The target is a MarR family winged helix-turn-helix transcriptional regulator from Flavobacteriaceae.

Target sequence: MNVSTKKIKNELPLEIELGRTVSRFHWTLQNKSNRLLKPLGITTEHMRLLTLISYNEGCDQRFLVEETLKAKSGITALLDTMSKAGLLARVPSQKDGRTNLIYLTAKGKELQEKSIKVLIEAGESIIGDEDRDVLKKAIEQIQLFTERMLKSL

Starting minibinder sequence: EDIRARFAALSEEDQDAIRKLLGILIEAGVSPDEFSTVVTLLIRLLNSPDPRDRRFARRFLRAAARADSPAELRRLLRKLRRYRRRFRRRRRR

Co-folded model of the target and the binder:
Amino acid sequence: MNVSTKKIKNELPLEIELGRTVSRFHWTLQNKSNRLLKPLGITTEHMRLLTLISYNEGCDQRFLVEETLKAKSGITALLDTMSKAGLLARVPSQKDGRTNLIYLTAKGKELQEKSIKVLIEAGESIIGDEDRDVLKKAIEQIQLFTERMLKSL
Amino acid sequence: EDIRARFAALSEEDQDAIRKLLGILIEAGVSPDEFSTVVTLLIRLLNSPDPRDRRFARRFLRAAARADSPAELRRLLRKLRRYRRRFRRRRRR
């Protein structure tokens, strides 16, 4: 931690301090998770998308864009890469031939399960001595703020 | 949407069988139309109130997973197309 970060944290309004703290946490977790996922040949972004699809098989790309808040082109690129790797299939909809429904292959499901195990183990190292009820409430509060920001934009 | 809910309602065993079929169809290079027709039909048959439809779908999935050649898979796909015609007629009546 550098001196500049400490000075900014101590002087900032809570709204700005929250944003800087969450951003630092996110990039730290992403870098660590990518290192841990490297032997599986995927990134954190692949793992997050595999996990989202695993709970929502038969969804379309629009659903994934809405749930991830990523640009459509970013989701398209991830889906193309994962399809070429044999992790998922895009099945044209019988009702609307312009829409593709997204399913995991057996390979994709197995990889999702392996990658979520890596995520759980990494999360356990983060949640050391903290009261899990306190962390649960913190998660709920951050989710609430996120939803408020989405509605105000 | 309807297909998403129908897939989610399947047992984990039936979902896994569908996932294995997806890999098989990808490797076989079937057309997008045939891919869609096969997958959608099997999800509907596995959800059918008629146990004969469910039994046929499960037998098809097992046979496809064991198919040793492209010719055997093609024969299985032809059997499925014939069954699809009967299935669609019953639902219209």
């Amino acid at each position: 931690m550098n001196v500049s970060t400490k000075k900014i944290k101590n002087e900032l309004p809570l709204e700005i301090e929250l944003g800087r703290t969450v951003s630092r946490f996110h990039w730290t977790l992403q870098n660590k998770s990518n290192r841990l996922l490297k032997p599986l040949g995927i990134t954190t972004e692949h793992m997050r998308l595999l996990t989202l699809i695993s709970y929502n098989e038969g969804c379309d790309q629009r659903f994934l864009v809405e749930e991830t808040l990523k640009a459509k082109s970013g989701i398209t690129a991830l889906l193309d890469t994962m399809s070429k790797a044999g992790l998922l299939a895009r099945v044209p909809s019988q009702k609307d031939g312009r829409t593709n429904l997204i399913y995991l292959t057996a390979k994709g499901k197995e990889l999702q399960e392996k990658s979520i195990k890596v995520l759980i183990e990494a999360g356990e190292s983060i949640i050391g001595d903290e009261d899990r009820d306190v962390l649960k409430k913190a998660i709920e509060q951050i989710q609430l703020f996120t939803e408020r920001m989405l509605k105000s934009l | 949407e309807d297909i998403r809910a129908r897939f989610a309602a399947l047992s984990e065993e039936d979902q896994d069988a569908i996932r294995k079929l997806l890999g098989i169809l990808i490797e076989a290079g079937v057309s997008p139309d045939e891919f869609s027709t096969v997958v959608t039909l099997l999800i509907r048959l596995l959800n059918s109130p008629d146990p004969r439809d469910r039994r046929f779908a499960r037998r098809f999935l097992r046979a496809a997973a064991r198919a040793d050649s492209p010719a055997e898979l093609r024969r299985l796909l032809r059997k499925l197309r014939r069954y699809r015609r009967r299935f669609r007629r019953r639902r219209r009546r």

Every structure and binding outcome here comes from computation, not from experiment.

## Variant 1: R19S

With R19S, the binder likely ranks far below the incumbent, the best design so far, which for now is the starting one. R19, in the binder's second helix, forms a salt bridge with target E57, lies against L104, T105, A106 and K109, and shares a backbone hydrogen bond with A106. With serine, the binder cannot be placed reliably. Arginine's reach and charge probably matter, even with the positive K109 nearby.

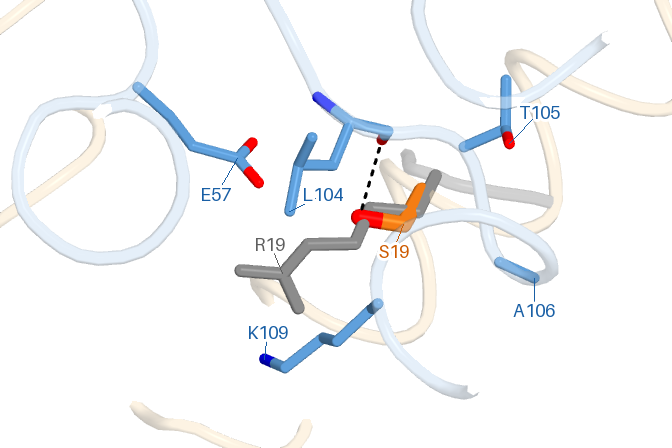
R19S beside target E57, L104, T105, A106 and K109, with the old side chain in gray, the new one in orange and target residues in blue. These views use one predicted model apiece and draw its polar contacts as dashes; the description keeps to bonds found in a majority of the models.

## Variant 2: F7I

The binding outlook for F7I is likely strongly negative. F7, in the binder's first helix, rests against target E57 and Y103, and the isoleucine variant has no dependable docked structure. Isoleucine is also hydrophobic, so the inference is that this spot needs the size or flat face of the aromatic ring.

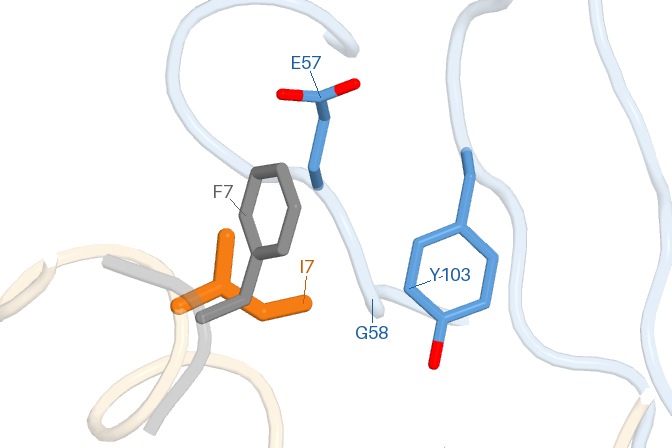
F7I with target E57, G58 and Y103.

## Variant 3: L22H

Next is L22H, and modelled binding to the target drops sharply. From the second helix, binder L22 covers A89 and Y103, both on target strands. Histidine leaves the binder's placement uncertain, plausibly because a rigid, polar ring suits this hydrophobic patch poorly.

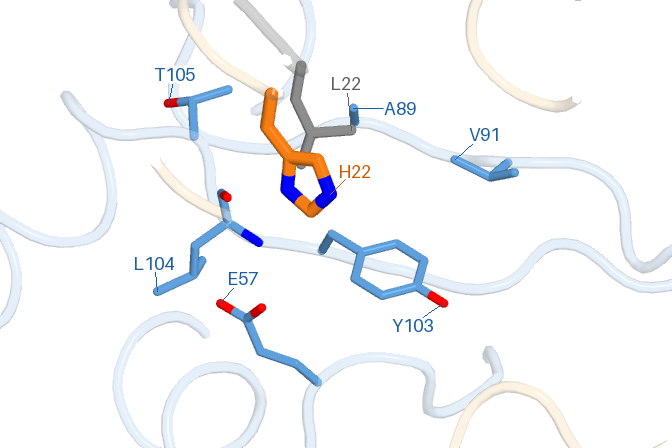
L22H among target E57, A89, V91, Y103, L104 and T105.

## Variant 4: I3V+S36H

Consider I3V+S36H. Relative to the incumbent, predicted affinity is greatly lowered. Binder I3 only grazes target L101 and Y103, while S36, in the third helix, sits against target P92 and hydrogen bonds to its backbone. No reliable complex emerges. Histidine could crowd P92, but the effects of the two replacements cannot be separated.

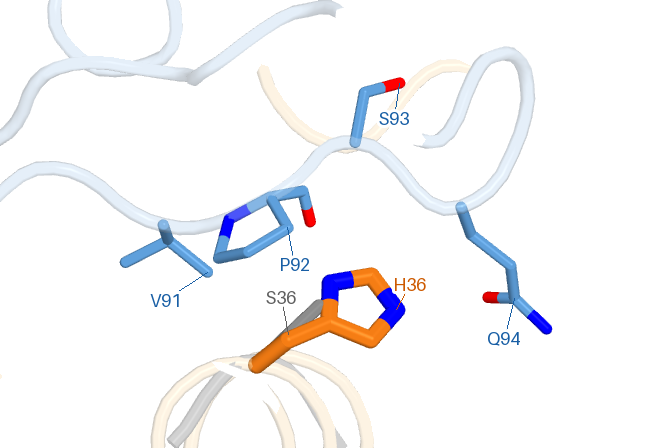
The S36H replacement near target V91, P92, S93 and Q94.

## Variant 5: R4Y

With R4Y, the binder likely ranks below the incumbent. R4, in the binder's first helix, hydrogen bonds to target N56 and lies along N56, G58, C59 and F63. The tyrosine variant cannot be positioned with confidence. A stiff ring may follow this mostly loop surface less easily than a flexible polar chain.

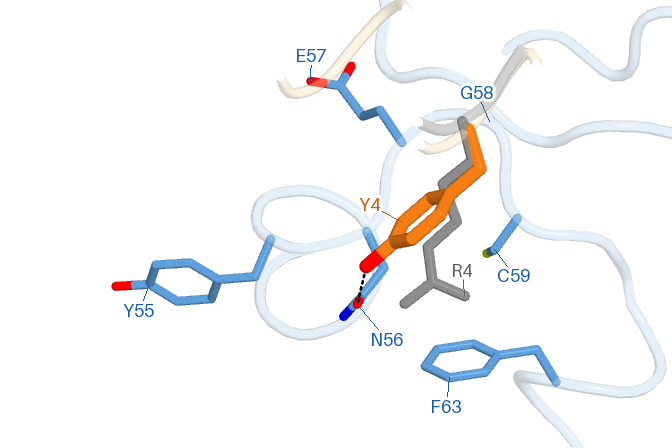
R4Y beside target Y55, N56, E57, G58, C59 and F63.

## Variant 6: R4Q

For R4Q, the binding outlook is likely positive. Glutamine hydrogen bonds to the backbone of target N56 and keeps the contacts with G58 and C59, though not F63. Elsewhere, binder I26 comes into contact with target A89. Position 4 apparently needs no positive charge, and a shorter, flexible polar side chain serves the loop well. This variant becomes the incumbent.

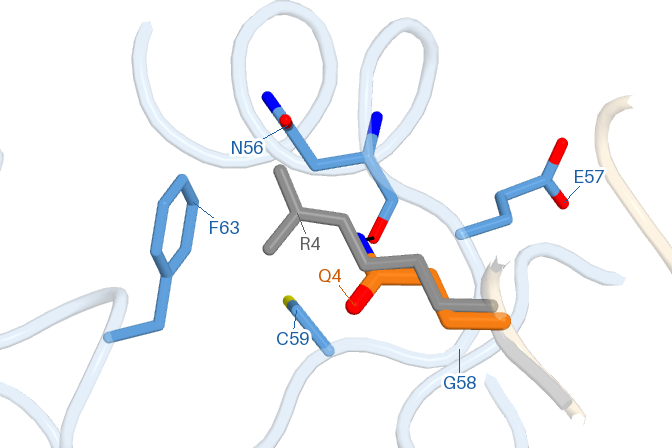
R4Q beside target N56, E57, G58, C59 and F63.

## Variant 7: R19L

On trying R19L, binding falls steeply in the model, and no trustworthy binding arrangement is found. Leucine could in principle mimic the hydrophobic stem that arginine lays near target L104 and A106, but it cannot form the salt bridge with E57. Nonpolar bulk alone seems insufficient.

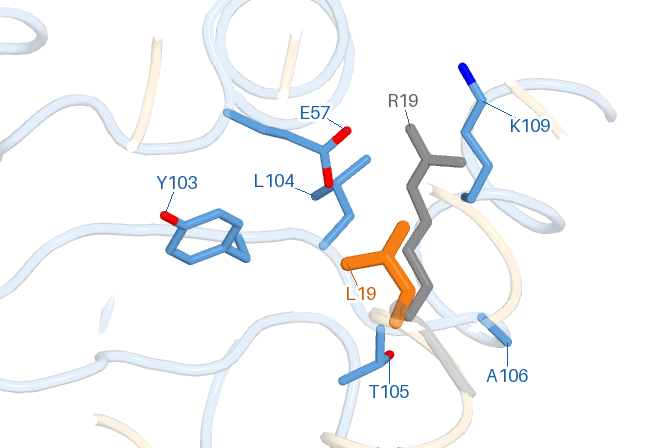
R19L laid onto the earlier design's pose, with target E57, Y103, L104, T105, A106 and K109.

## Variant 8: F35Y

Consider F35Y, which leaves predicted affinity about level with the incumbent's. F35, in the binder's third helix, touches target A89 and V91. Tyrosine keeps V91, loses A89 and adds a hydrogen bond to the backbone of target R90. Binder R19 also trades packing against target A106 for E57, and binder P32 meets target P92. The gains and losses appear to cancel, and F35 stays.

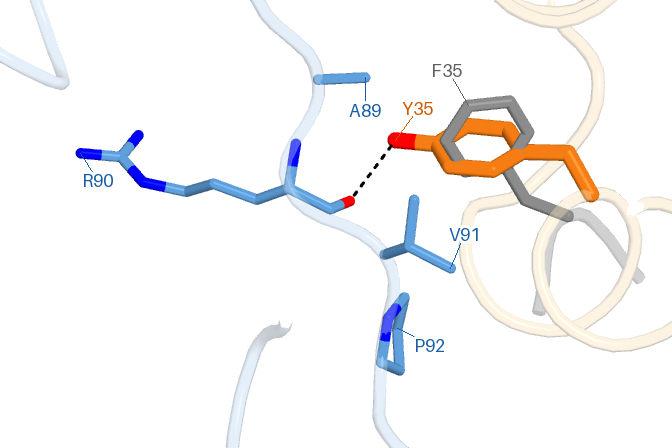
F35Y with target A89, R90, V91 and P92.

## Variant 9: E12R

With E12R, the binder is expected to rank below the incumbent. E12, in the binder's second helix, sits near the like-charged target E113. Arginine turns that pairing into a salt bridge, and binder I3 gains contact with target L101. Both changes look helpful, so the contacts do not explain the decline.

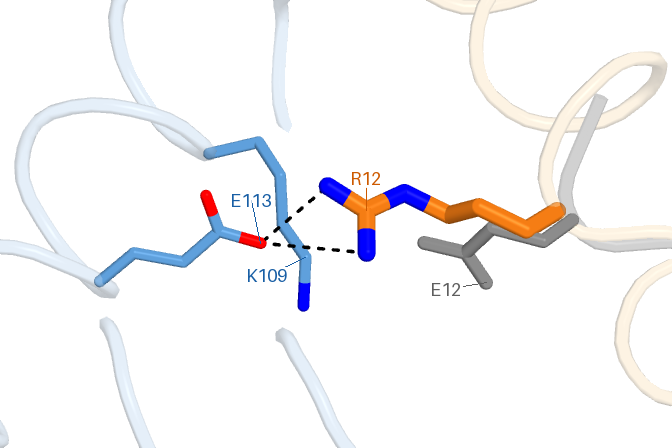
E12R near target K109 and E113.

## Variant 10: R19G

The outlook for binding with R19G is likely very poor, and the binder has no well-defined position on the target. Glycine removes the side chain that reaches target E57 and lies along L104 to A106. Its flexibility may also loosen the binder's second helix.

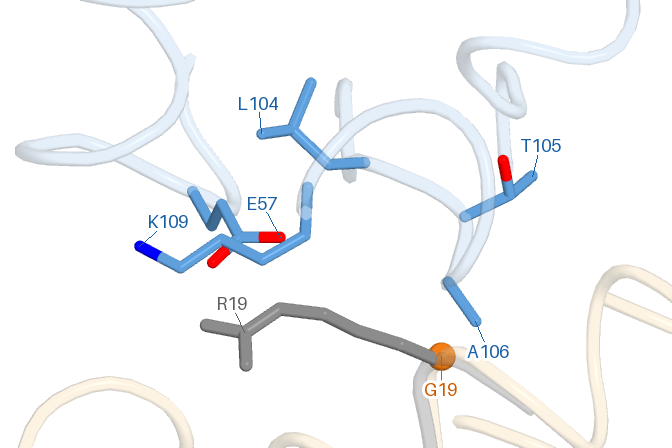
R19G laid onto the earlier design's pose, with target E57, L104, T105, A106 and K109.

## Variant 11: S36L

Next comes S36L, and computed binding drops heavily. Leucine replaces the small serine that nestles against target P92, and the complex can no longer be modelled reliably. The hydroxyl's hydrogen bond is gone, but the extra bulk so near the target backbone may be the greater problem.

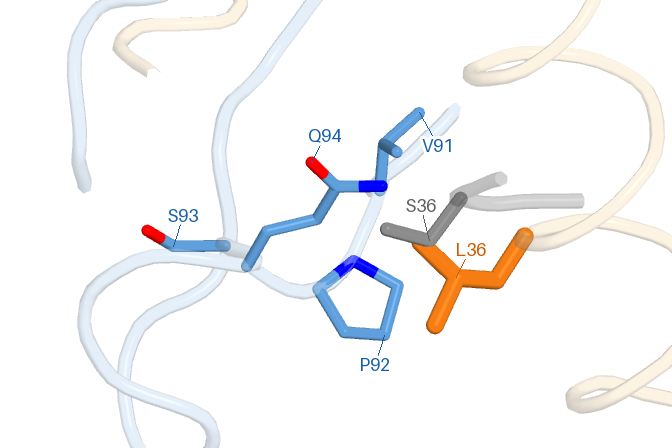
S36L beside target V91, P92, S93 and Q94.

## Variant 12: R19T

Consider R19T. Expected affinity is far lower than the incumbent's, and the docking is again uncertain. Threonine is polar but short and neutral, so it presumably can neither pair with target E57 nor cover the surface from L104 to K109 as arginine does.

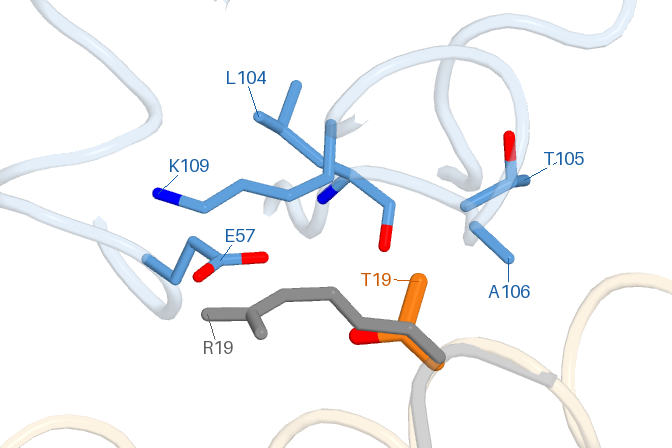
R19T laid onto the earlier design's pose, with target E57, L104, T105, A106 and K109.

## Variant 13: R19V+V39S

With R19V+V39S, the binder likely ranks far below the incumbent, and no convincing complex forms. Binder V39, in the third helix, only brushes target V91, whereas R19 supplies the salt bridge to E57. Earlier variants suggest that losing the arginine is enough to explain the result, but the effect of V39S alone is unknown.

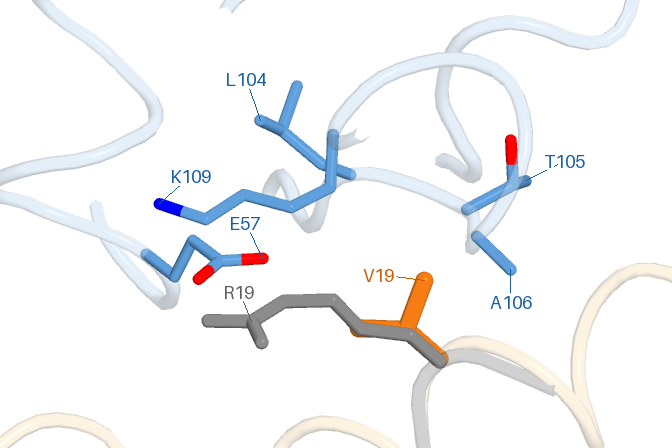
The R19V replacement laid onto the earlier design's pose, with target E57, L104, T105, A106 and K109.

## Variant 14: I3E

The binding outlook for I3E is likely positive. In the incumbent, I3 of the first helix makes only glancing contact with target Y103. Glutamate instead rests against target L101, and binder Q4 now touches N56 and hydrogen bonds to it in place of the earlier bond to its backbone. No salt bridge appears, so the gain may reflect better seating of this helix. I3E joins R4Q in the new incumbent.

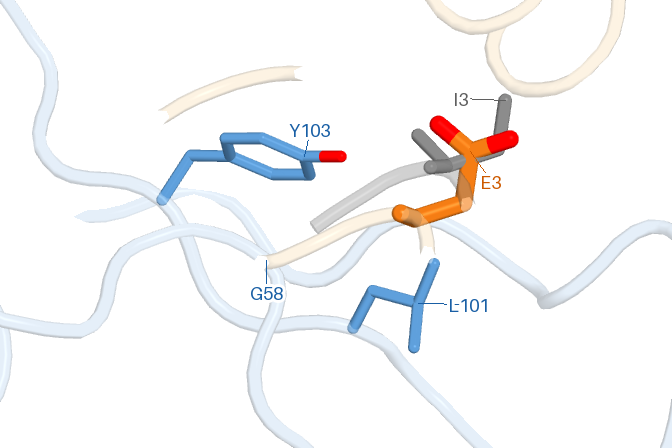
I3E with target G58, L101 and Y103.

## Variant 15: I26M+P32Q

On trying I26M+P32Q, binding rises in the model. Binder I26, in the second helix, only skims target L88, A89 and T105, while methionine settles against L88 and A89. In the third helix, binder P32 has slight contact with target P92, which glutamine makes firmer. Longer, flexible side chains seem to close small gaps along the target's strands, though neither replacement can be credited alone. Both are carried forward.

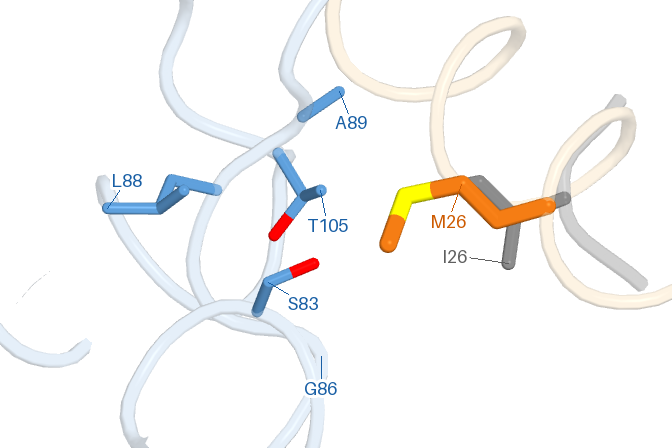
The I26M replacement near target S83, G86, L88, A89 and T105.

## Variant 16: T37A

Consider T37A. Predicted affinity is neither appreciably raised nor lowered. Threonine and alanine at this third-helix position both have only marginal contact with target Q94, suggesting that the side chain contributes little. The incumbent keeps T37.

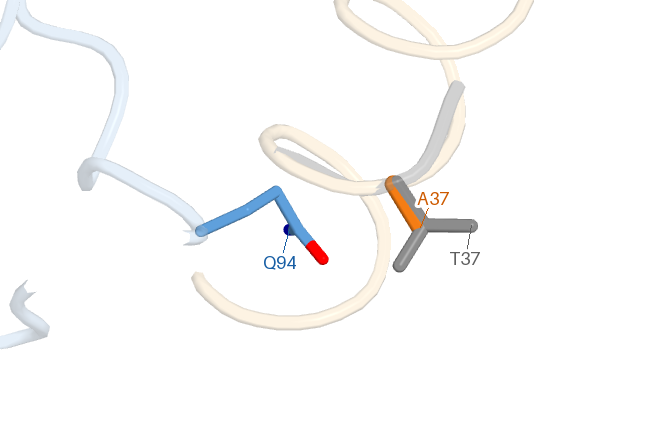
T37A near target Q94.

## Variant 17: S36N

With S36N, the binder likely ranks far below the incumbent. By now, binder S36 hydrogen bonds to target Q94 as well as to the P92 backbone. Asparagine touches V91 and P92 but makes neither bond. Binder Q32 loses contact with target P92 and binder V39 with V91, although Q4 regains target C59. Even this modestly larger side chain may push the third helix away.

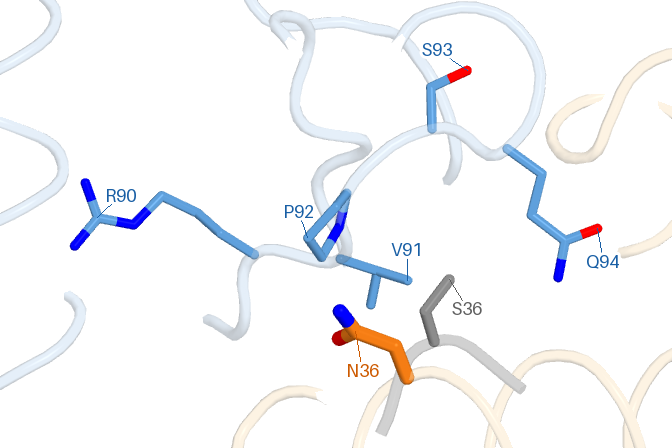
S36N with target R90, V91, P92, S93 and Q94.

## Variant 18: S36G

For S36G, the binding outlook is likely neutral. Glycine gives up serine's hydrogen bonds and only lightly touches target V91, P92 and Q94. Since leucine and asparagine fare so much worse, small size appears to matter more here than hydrogen bonding. The incumbent keeps S36.

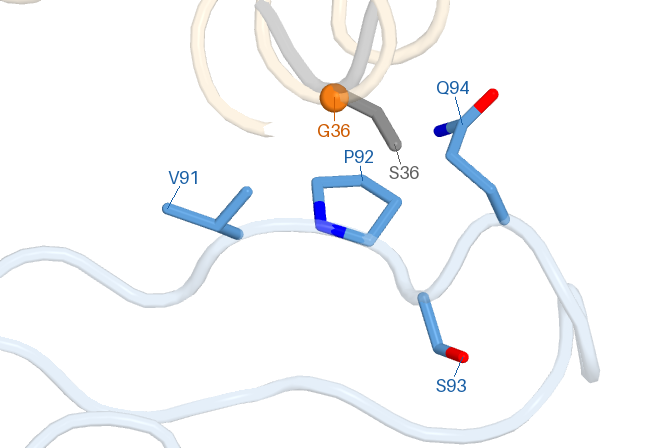
S36G beside target V91, P92, S93 and Q94.

## The resulting design

The best design overall is variant 15, carrying I3E+R4Q+I26M+P32Q. It is predicted to bind far better than the starting design, and its interface is modelled with confidence.

Final sequence: EDEQARFAALSEEDQDAIRKLLGILMEAGVSQDEFSTVVTLLIRLLNSPDPRDRRFARRFLRAAARADSPAELRRLLRKLRRYRRRFRRRRRR

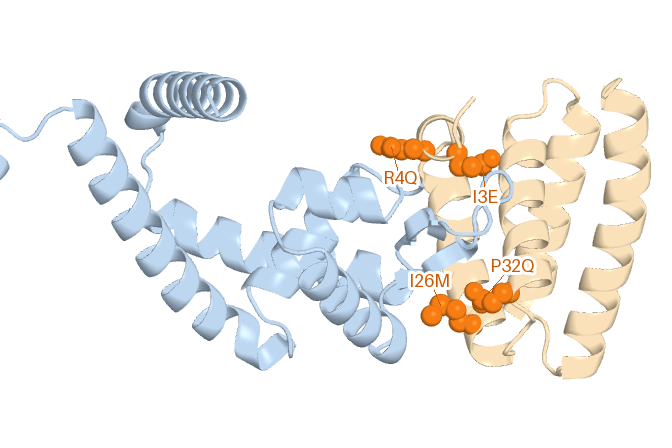
The whole final complex, with the target in pale blue, the binder in pale orange and side chains that differ from the start as orange spheres.

## What this target wants

The predictions favor arginine at binder position 19, pairing with target E57 and lying along L104 to K109. They also favor an aromatic F7 and a hydrophobic L22 around target Y103, which binder I43 touches too. Position 36, against target P92, should stay tiny, with serine or glycine, while position 35 accepts phenylalanine or tyrosine over V91.

The predicted gains come from flexible side chains around these anchors: glutamine at 4 for the target's N56 loop, glutamate at 3 against L101, and methionine at 26 together with glutamine at 32 along L88, A89 and P92.

The predictions argue against shorter, uncharged residues at 19, added bulk at 36, isoleucine at 7, histidine at 22 and tyrosine at 4. They also disfavor arginine at 12, despite its salt bridge with target E113.